Client: Which surface of the target does this minibinder cover? The target is a glutamate synthase alpha subunit C-terminal domain-containing protein from Bacillota, possibly just one domain of it.

Target sequence: MIITAGKRSFQELNNEIRGMLLSEDMIRVEDVNGQRYIGAALDKGKTIEIHGTPGNDMGAYLNGGNIEVYGNGQEAVGNTMGGGSVTIHGHVGDTLGYAMRDGDIFVEKRAGSRAGIHMKEFHELLPVVVIGGVAGAFLGEYMAGGILIVLGLDNSEKLPIVGPHCATGMHGGRIFIRGEVPQENISEHITAVKELDSRDTDELQRHVRAYCEKFGKSFDEIMSVPFTKLVPTTSRPYANLYTPN

Starting binder: SAEYFYEALEDFSKYVVELLDSDDDDDLEEVRKKLEELKEELKSSPDKELYNVVSDFIDQEFS

Predicted complex (target, then binder):
Amino acid sequence: MIITAGKRSFQELNNEIRGMLLSEDMIRVEDVNGQRYIGAALDKGKTIEIHGTPGNDMGAYLNGGNIEVYGNGQEAVGNTMGGGSVTIHGHVGDTLGYAMRDGDIFVEKRAGSRAGIHMKEFHELLPVVVIGGVAGAFLGEYMAGGILIVLGLDNSEKLPIVGPHCATGMHGGRIFIRGEVPQENISEHITAVKELDSRDTDELQRHVRAYCEKFGKSFDEIMSVPFTKLVPTTSRPYANLYTPN
Amino acid sequence: SAEYFYEALEDFSKYVVELLDSDDDDDLEEVRKKLEELKEELKSSPDKELYNVVSDFIDQEFS
């Protein structure tokens, strides 16, 4: 089933999407241009294929559903996502995966600032974000758990793979960055690990392979560059008094 | 009812931000109450997906 978004309000569009998904498991939405909340709370067993550029909060609170975007996303893609899968064949804006709790997000190209902010894992709930391009400032800010991967592909402008203040306030999870990370961009209290153990390697490879399959990239080429893992420093700060910056 | 769904999405987003910005127990308890109230409102609505999402989030964050 096909829905045309056009110039419709996000309420009109989302009402038709939600109505059609009562009886359909898969829909295609065409001519998407900035409508907010597409796919919000989408349940397991449902798929939305988007052609165009969805607005902010695309896939917010995703609850096991699947969203595929042929175009760019905007801000807060996968906001507070609790499961399912989001794939974007393009770029995204700021706050990718804000407060993400489970599921996966694959972005073919670059992300903006604050990607992975407040990502958290809990028991078997393990959020994963893979960014094919470079990331902006505050990558993984306040991250408490989960897996955040930045590949830095198609970087002809030679931008830093991550922007300043990377991992500010991070206290759990792991960030894998392909190649060297500018040390001036890594926040204090973060340890950069260059010799990955087998558990890290298996985890990283599993998600990079998924990225390669979704976007038609060479797994061997991507993995030919060693990765750096960022984690909170394990030394025990005391006082528990930190100033965010 | 469709208008209520989008208001509930907005309220939930706001409360998640308030929760994650909170750093003291009184503020956390106030946000918890807001989330519980939203859950109760959703219980009587036809939007079972969002009810389940909010309910699961509360259990995960406050258990």
């Amino acid at each position: 089933m096909i829905i045309t978004a056009g110039k419709r309000s996000f309420q009109e569009l989302n009402n038709e999407i939600r109505g059609m998904l009562l009886s359909e498991d898969m829909i295609r939405v065409e001519d998407v241009n900035g409508q907010r909340y597409i796919g919000a709370a989408l349940d397991k067993g449902k798929t939305i294929e988007i052609h165009g550029t969805p607005g902010n909060d695309m896939g917010a609170y995703l609850n096991g559903g699947n969203i595929e975007v042929y175009g760019n996303g905007q801000e807060a893609v996968g906001n507070t996502m609790g499961g399912g899968s989001v794939t974007i064949h393009g770029h995204v804006g700021d706050t990718l995966g804000y407060a993400m709790r489970d599921g996966d997000i694959f972005v073919e190209k670059r992300a903006g600032s604050r990607a992975g902010i407040h990502m958290k894992e809990f028991h078997e709930l393990l959020p994963v974000v893979v960014i094919g391009g470079v990331a902006g400032a505050f990558l993984g800010e306040y991250m408490a758990g989960g897996i955040l991967i930045v590949l830095g592909l198609d970087n002809s402008e030679k931008l830093p793979i991550v922007g300043p203040h990377c991992a500010t306030g991070m206290h759990g999870g792991r960030i894998f960055i392909r190649g060297e990370v500018p040390q001036e961009n890594i926040s204090e209290h973060i340890t950069a690990v260059k010799e990955l153990d087998s558990r890290d390697t298996d985890e990283l490879q599993r998600h990079v392979r998924a990225y390669c399959e979704k976007f038609g990239k060479s797994f061997d080429e991507i993995m030919s560059v060693p990765f750096t893992k960022l984690v909170p420093t394990t030394s025990r700060p005391y006082a528990n008094l930190y100033t965010p910056n | 009812s469709a208008e209520y769904f989008y208001e509930a999405l907005e309220d939930f987003s706001k409360y998640v931000v308030e929760l994650l910005d909170s750093d003291d127990d009184d503020d956390l308890e106030e946000v918890r109450k807001k989330l519980e109230e939203l859950k109760e409102e959703l219980k009587s609505s036809p939007d079972k997906e969002l009810y389940n999402v909010v309910s699961d989030f509360i259990d995960q964050e406050f258990s």

Consultant: The binder's first and third helices cover a helical stretch of the target and a series of loops, where exposed tyrosines lie among charged side chains. All structures and binding outcomes discussed here come from computation, not measurement.

Client: What happens with Y6R and F57M in the binder?

Consultant: Y6 rests against target F10, Q11 and N14 and hydrogen-bonds to N15, while F57 touches target T80. The pair is predicted to weaken binding greatly. No reliable pose emerges, so new contacts are unknown. Losing either aromatic ring could be responsible.

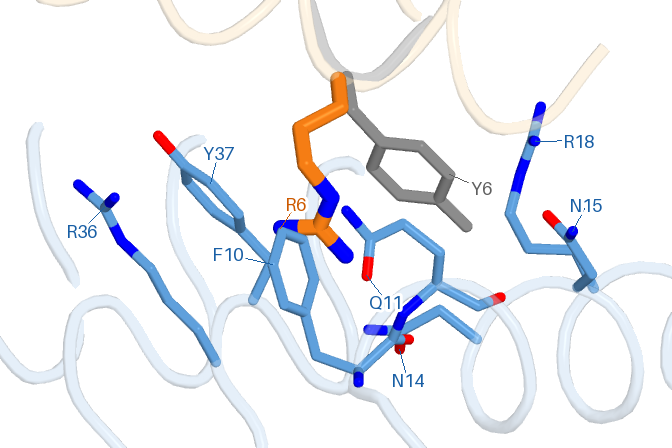
Y6R, laid onto the earlier pose near target F10, Q11, N14 and N15, with the old side chain gray, the new one orange and target residues blue. Here and below, any dashes link polar atoms that lie close in one sampled model; only those that persist from model to model count as bonds in the text.

Client: What about A2G, F5L, V17L and L20I?

Consultant: A2 grazes target N15, F5 lies against target R18, and V17 and L20 meet target Y98, with L20 also reaching target H118. Binding is predicted to weaken sharply, and the binder's placement is uncertain. Glycine may loosen the helix, or the reshaped nonpolar side chains may fit poorly.

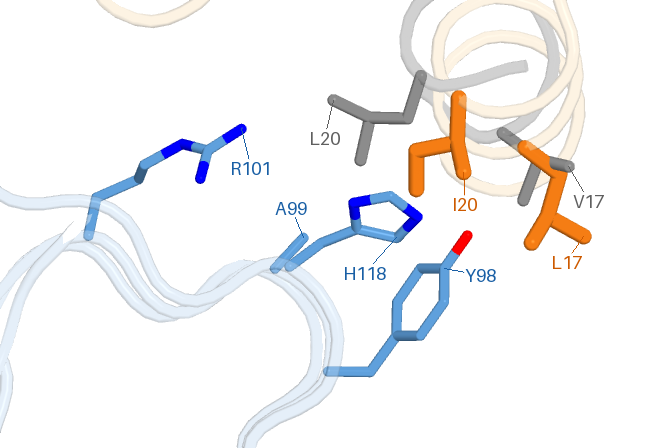
L20I and V17L beside target Y98, A99 and H118.

Client: And L9V with D47Q?

Consultant: L9 sits among target Y37, A40 and Y61, and D47 forms a salt bridge with target R18. This variant is predicted to weaken binding. Valine misses target A40, glutamine offers R18 only a hydrogen bond, and binder Y6 loses its hydrogen bonds to target N15. Both shorter reach and lost charge may contribute.

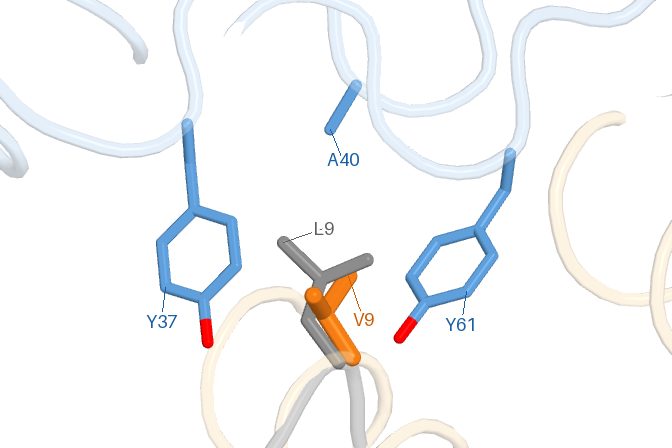
L9V among target Y37, A40 and Y61.

Client: How do E10I and Q60F fare?

Consultant: Binder E10 makes a salt bridge with target R36 and a hydrogen bond with target Y37; Q60 touches target F122 and L125. Together the changes are predicted to weaken binding severely. F60 adds contact with target R101 and K120, but I10 only brushes Y37, and binder Y6 and L9 lose hydrogen bonds. The added packing apparently cannot replace those polar interactions.

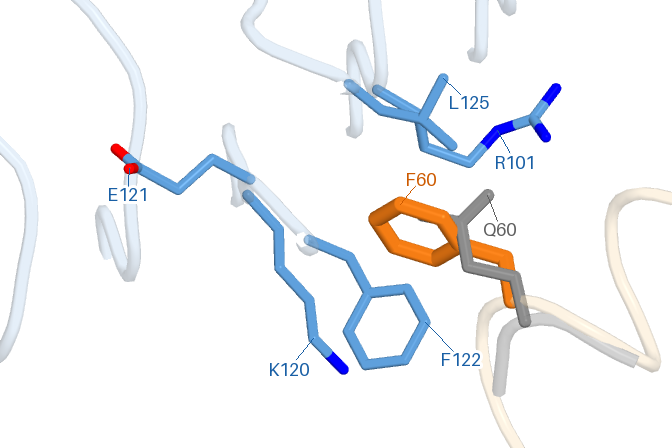
Q60F near target R101, K120, F122 and L125.

Client: What follows from D47E, F57Y, Q60R and E61K?

Consultant: On the target, D47 pairs with R18, F57 meets T80, Q60 meets F122 and L125, and E61 pairs with R101 and K120. Predicted binding weakens greatly, with no dependable pose. Placing positive charges beside the target's own arginine and lysine is a plausible cause, though no change is isolated.

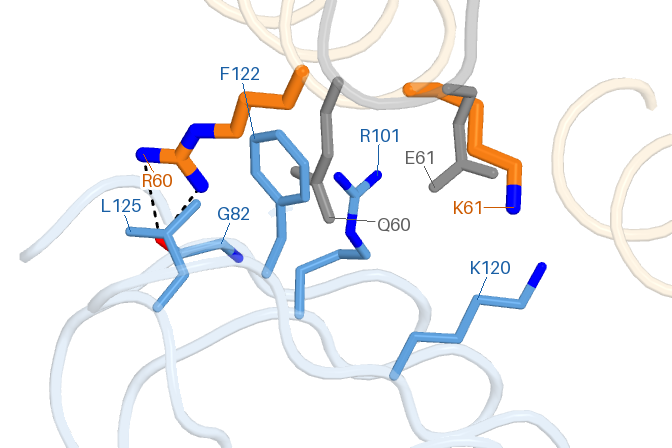
Q60R and E61K near target R101, K120 and F122.

Client: What about V17T with F57H?

Consultant: V17 contacts target Y98, and F57 contacts target T80. These changes are predicted to weaken binding markedly, so the starting sequence remains the best design so far. The complex is too uncertain to interpret, though more polar side chains may suit these packing sites poorly.

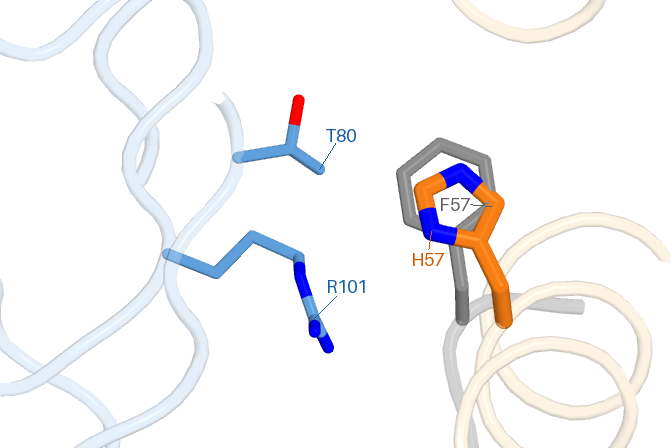
F57H beside target T80 and R101.

Client: And E10D, S13G, L20F and E49A?

Consultant: E10 engages target R36 and Y37, the S13 backbone hydrogen-bonds to target Y61, and L20 touches target Y98 and H118. E49 sits near target D43, which is also negative. The combination is predicted to strengthen binding, and all four changes carry forward.

D10 and G13 preserve the polar contacts, F20 lies against target A99 and H118, and A49 fits against target A41 and D43. Target R101 gains contacts with binder F57 and Q60 while losing its salt bridge to binder E61. Relief of repulsion at D43 is an attractive explanation, but the credit belongs to the group.

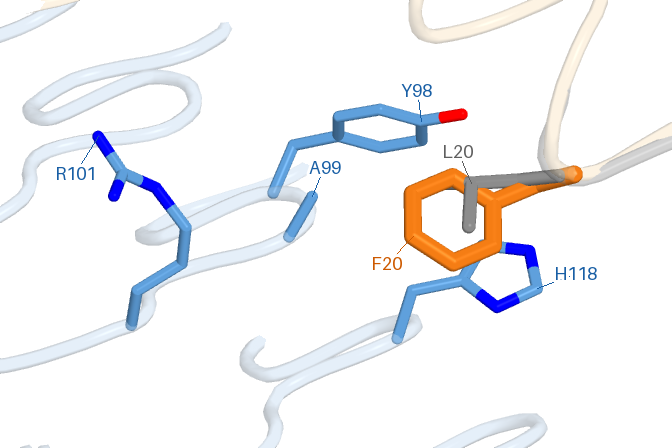
L20F near target Y98, A99 and H118.

Client: From that design, what do V17A and F20L do?

Consultant: V17 leans on target Y98, and F20 on target A99 and H118. Binding is predicted to stay about the same, and neither change is kept. Alanine scarcely reaches Y98, while leucine regains it and retains H118. This suggests that a ring at binder position 20 is dispensable.

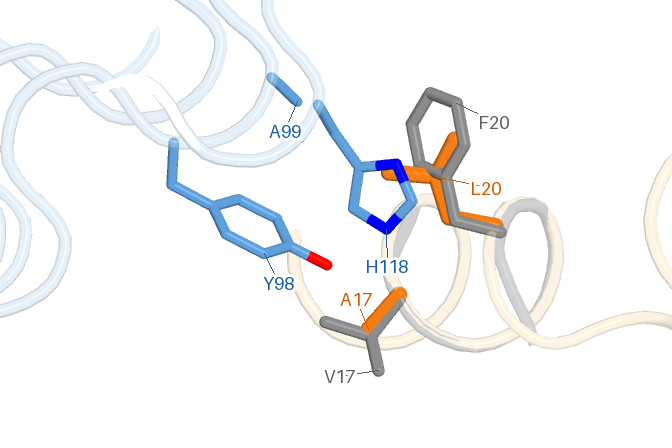
F20L and V17A beside target Y98, A99 and H118.

Client: How about F12Y and D47E?

Consultant: F12 touches target Y61 and T80, and D47 pairs with target R18. The variant is predicted to leave binding essentially unchanged and is not adopted. The same contacts persist, probably because the aromatic ring and the negative charge both survive.

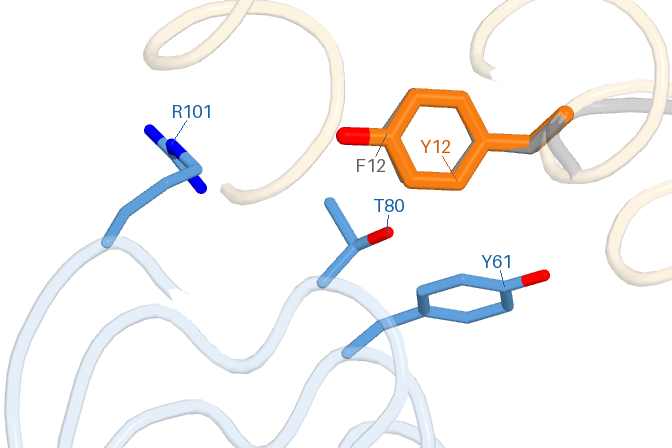
F12Y near target Y61, T80 and R101.

Client: What comes of F5M with Y6Q?

Consultant: F5 rests on target R18, and Y6 nestles among target F10, Q11, N14 and N15. A large weakening of binding is predicted. Methionine only skims R18, and glutamine touches target F10 and Y37 without bonding to N15. The salt bridges to target R18 and R36 also disappear, so one or both rings may help seat this end of the binder.

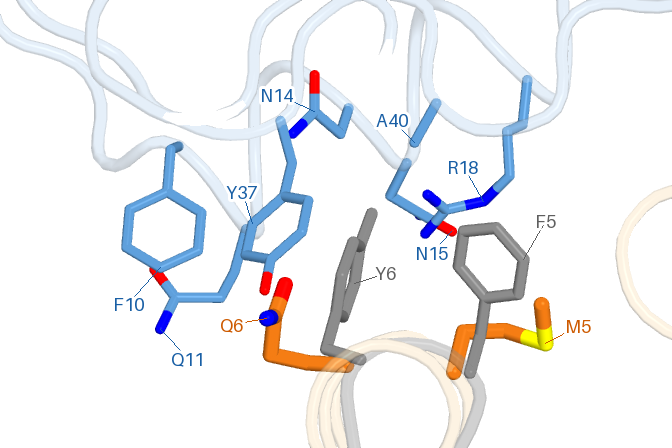
Y6Q and F5M near target F10, N15, R18 and Y37.

Client: And L50F with F57Y?

Consultant: L50 meets target A41, while F57 meets target T80 and R101. Predicted binding holds roughly steady, so the best design so far stands. Tyrosine keeps the existing contacts, and F50 additionally reaches target Y61 without evident benefit. Both sites seem to have some spare room.

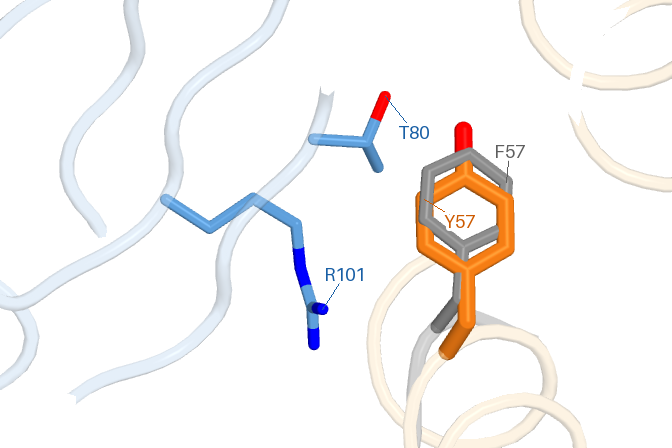
F57Y beside target T80 and R101.

Client: What about F5D, Y6Q, L9F and F20T together?

Consultant: On the target, F5 contacts R18, Y6 the helix around N14, L9 the patch of Y37, A40 and Y61, and F20 both A99 and H118. This set is predicted to weaken binding. The binder adopts a different pose, with F9 against target Y61, N63, G82 and R101, T20 against target Y37, and little contact from D5 or Q6. Rewriting so much of the first helix probably removes what specifies its position.

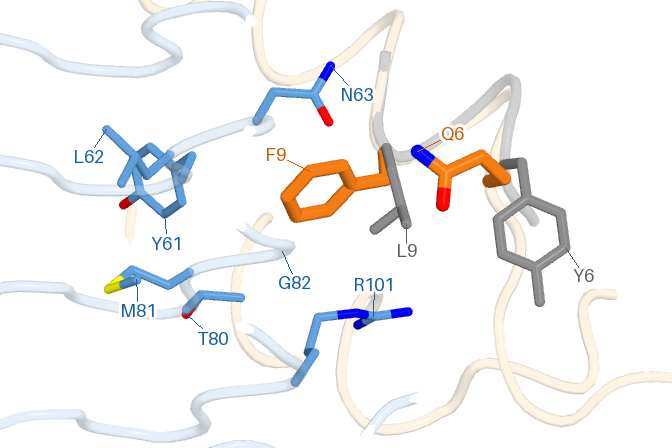
L9F and Y6Q near target Y61, N63, G82 and R101, with the old binder laid onto the variant's pose.

Client: How do D47E and V53Q turn out?

Consultant: D47 pairs with target R18, and V53 sits against target Y61 and N63. Binding is predicted to strengthen, making this the best design so far, with both changes retained.

E47 keeps the salt bridge. Q53 keeps valine's contacts and adds hydrogen bonds to target N63, R101 and the backbone of G82. An amide can both donate and accept hydrogen bonds, which suits this polar site. Since D47E makes little difference alongside F12Y, glutamine is the likelier contributor, although it never appears as a lone change.

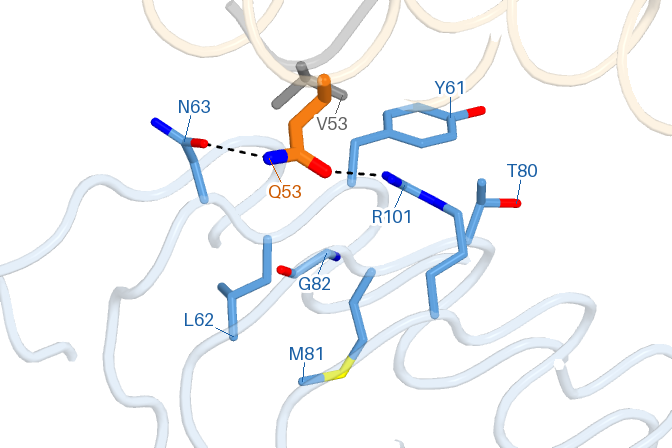
V53Q among target Y61, N63, G82 and R101.

Client: On that background, what about F5E, L9I, D56E and F57Y?

Consultant: F5 touches target R18, and L9 touches target Y37, A40 and Y61. D56 grazes target R101, while F57 rests on it and on target T80. The variant is predicted to weaken binding drastically and has no trustworthy pose. F57Y is tolerated alongside L50F, so suspicion falls more on the other changes, especially those in the first helix.

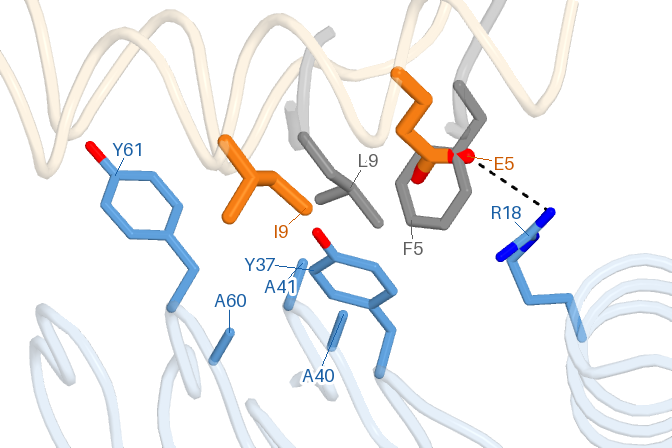
L9I and F5E near target R18, Y37, A40 and Y61.

Client: And Q53E with F57P?

Consultant: Q53 hydrogen-bonds to target N63, G82 and R101, and F57 lies against target T80 and R101. Here too, binding is predicted to weaken greatly, with the binder's position unresolved. Glutamate lacks the amide's hydrogen-bond donor, and proline removes the aromatic ring and tends to disrupt helices. Either could explain the loss.

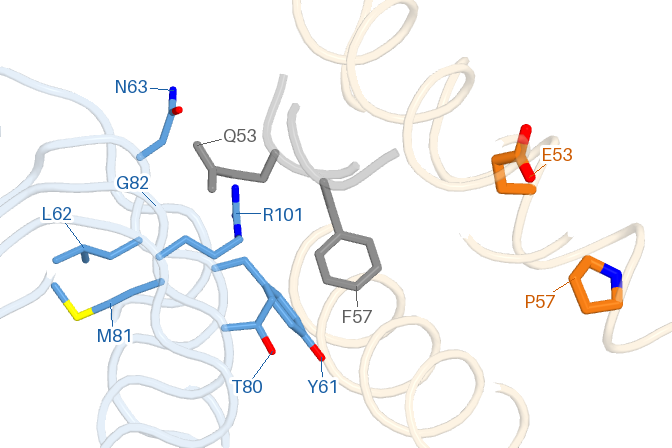
Q53E and F57P, laid onto the earlier pose near target N63, T80, G82 and R101.

Client: What do F5E and F12M do?

Consultant: F5 lies along target R18, and F12 against target Y61. They are replaced in a variant predicted to weaken binding substantially. Yet E5 forms a salt bridge with R18, M12 still meets Y61, and the only loss elsewhere is binder Y6's packing against target N15. The contacts do not readily explain so large a drop; perhaps broad aromatic surfaces matter more here than an extra charge pair.

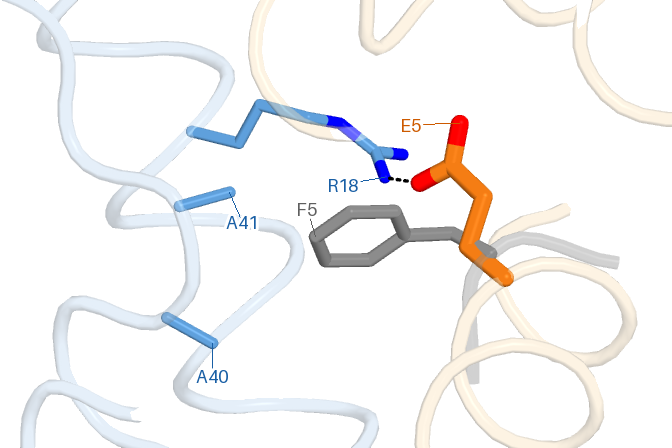
F5E beside target R18, A40 and A41.

Client: How about F12W and V16I?

Consultant: F12 contacts target Y61, while V16 only brushes target T80, Y98 and A99. The pair is predicted to weaken binding. W12 retains Y61, and I16 settles against T80 and Y98. However, binder V17 loses target Y98, binder A49 loses target A41, and binder Q60 loses its hydrogen bond to target R101. The extra bulk may nudge other residues out of place.

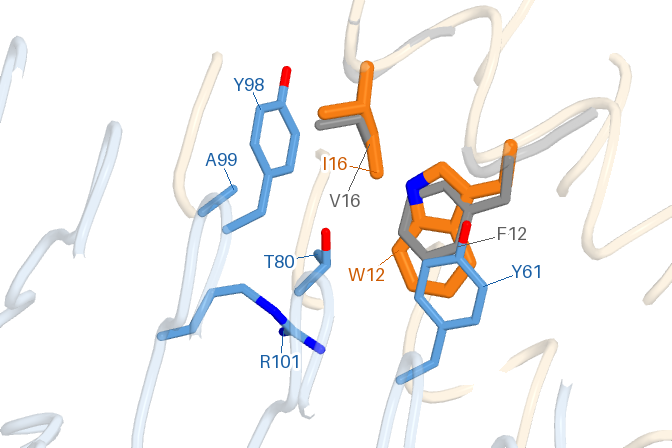
V16I and F12W near target Y61, T80 and Y98.

Client: What happens with Q53R and Q60P?

Consultant: Q53 bonds to target N63, G82 and R101; Q60 bonds to target R101 and K120 and touches F122. Predicted binding weakens sharply. Arginine still packs but loses glutamine's hydrogen bonds, and proline hardly reaches K120. Binder E61 also loses its salt bridge to K120, although binder F62 gains contact with R101. Lost polar contacts and helix strain are both plausible causes.

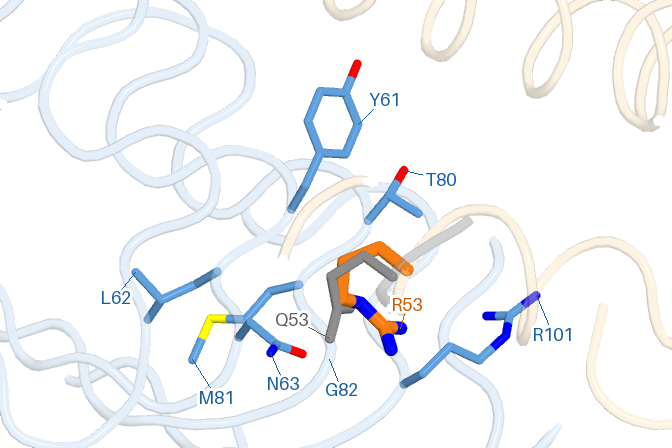
Q53R among target Y61, N63, G82 and R101.

Client: Which design comes out best overall?

Consultant: It carries E10D, S13G, L20F, D47E, E49A and V53Q. Together these are predicted to strengthen binding over the start, with a confidently modelled interface.

Final binder: SAEYFYEALDDFGKYVVELFDSDDDDDLEEVRKKLEELKEELKSSPEKALYNQVSDFIDQEFS

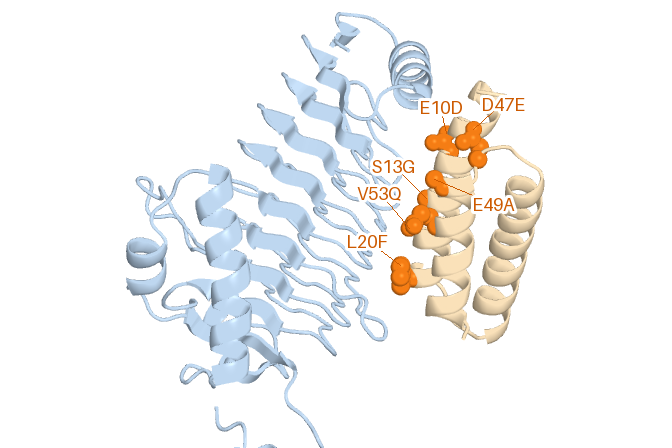
The whole final complex, with the target pale blue, the binder pale orange and side chains that differ from the start as orange spheres.

Client: So what does this target want from a binder?

Consultant: On the binder's first helix, the predictions favor phenylalanine at 5 against target R18, tyrosine at 6 bonding to target N15, leucine at 9 among target Y37, A40 and Y61, and phenylalanine or tyrosine at 12 beside that same Y61. Nonpolar residues at 17 and 20 cover target Y98 and H118, with some freedom in size.

They also favor acidic side chains at binder positions 10 and 47, facing target R36 and R18, and a small neutral one at 49 beside target D43. Further along the third helix, the preferred set is glutamine at 53 for hydrogen bonding, phenylalanine or tyrosine at 57, and glutamine at 60 and glutamate at 61 near target R101 and K120.

The predictions argue against stripping rings from the binder's positions 5 and 6, enlarging 12 and 16 together, placing positive charges near target R101 and K120, or putting proline in the third helix. Because every variant combines changes, these preferences for individual positions remain inferences.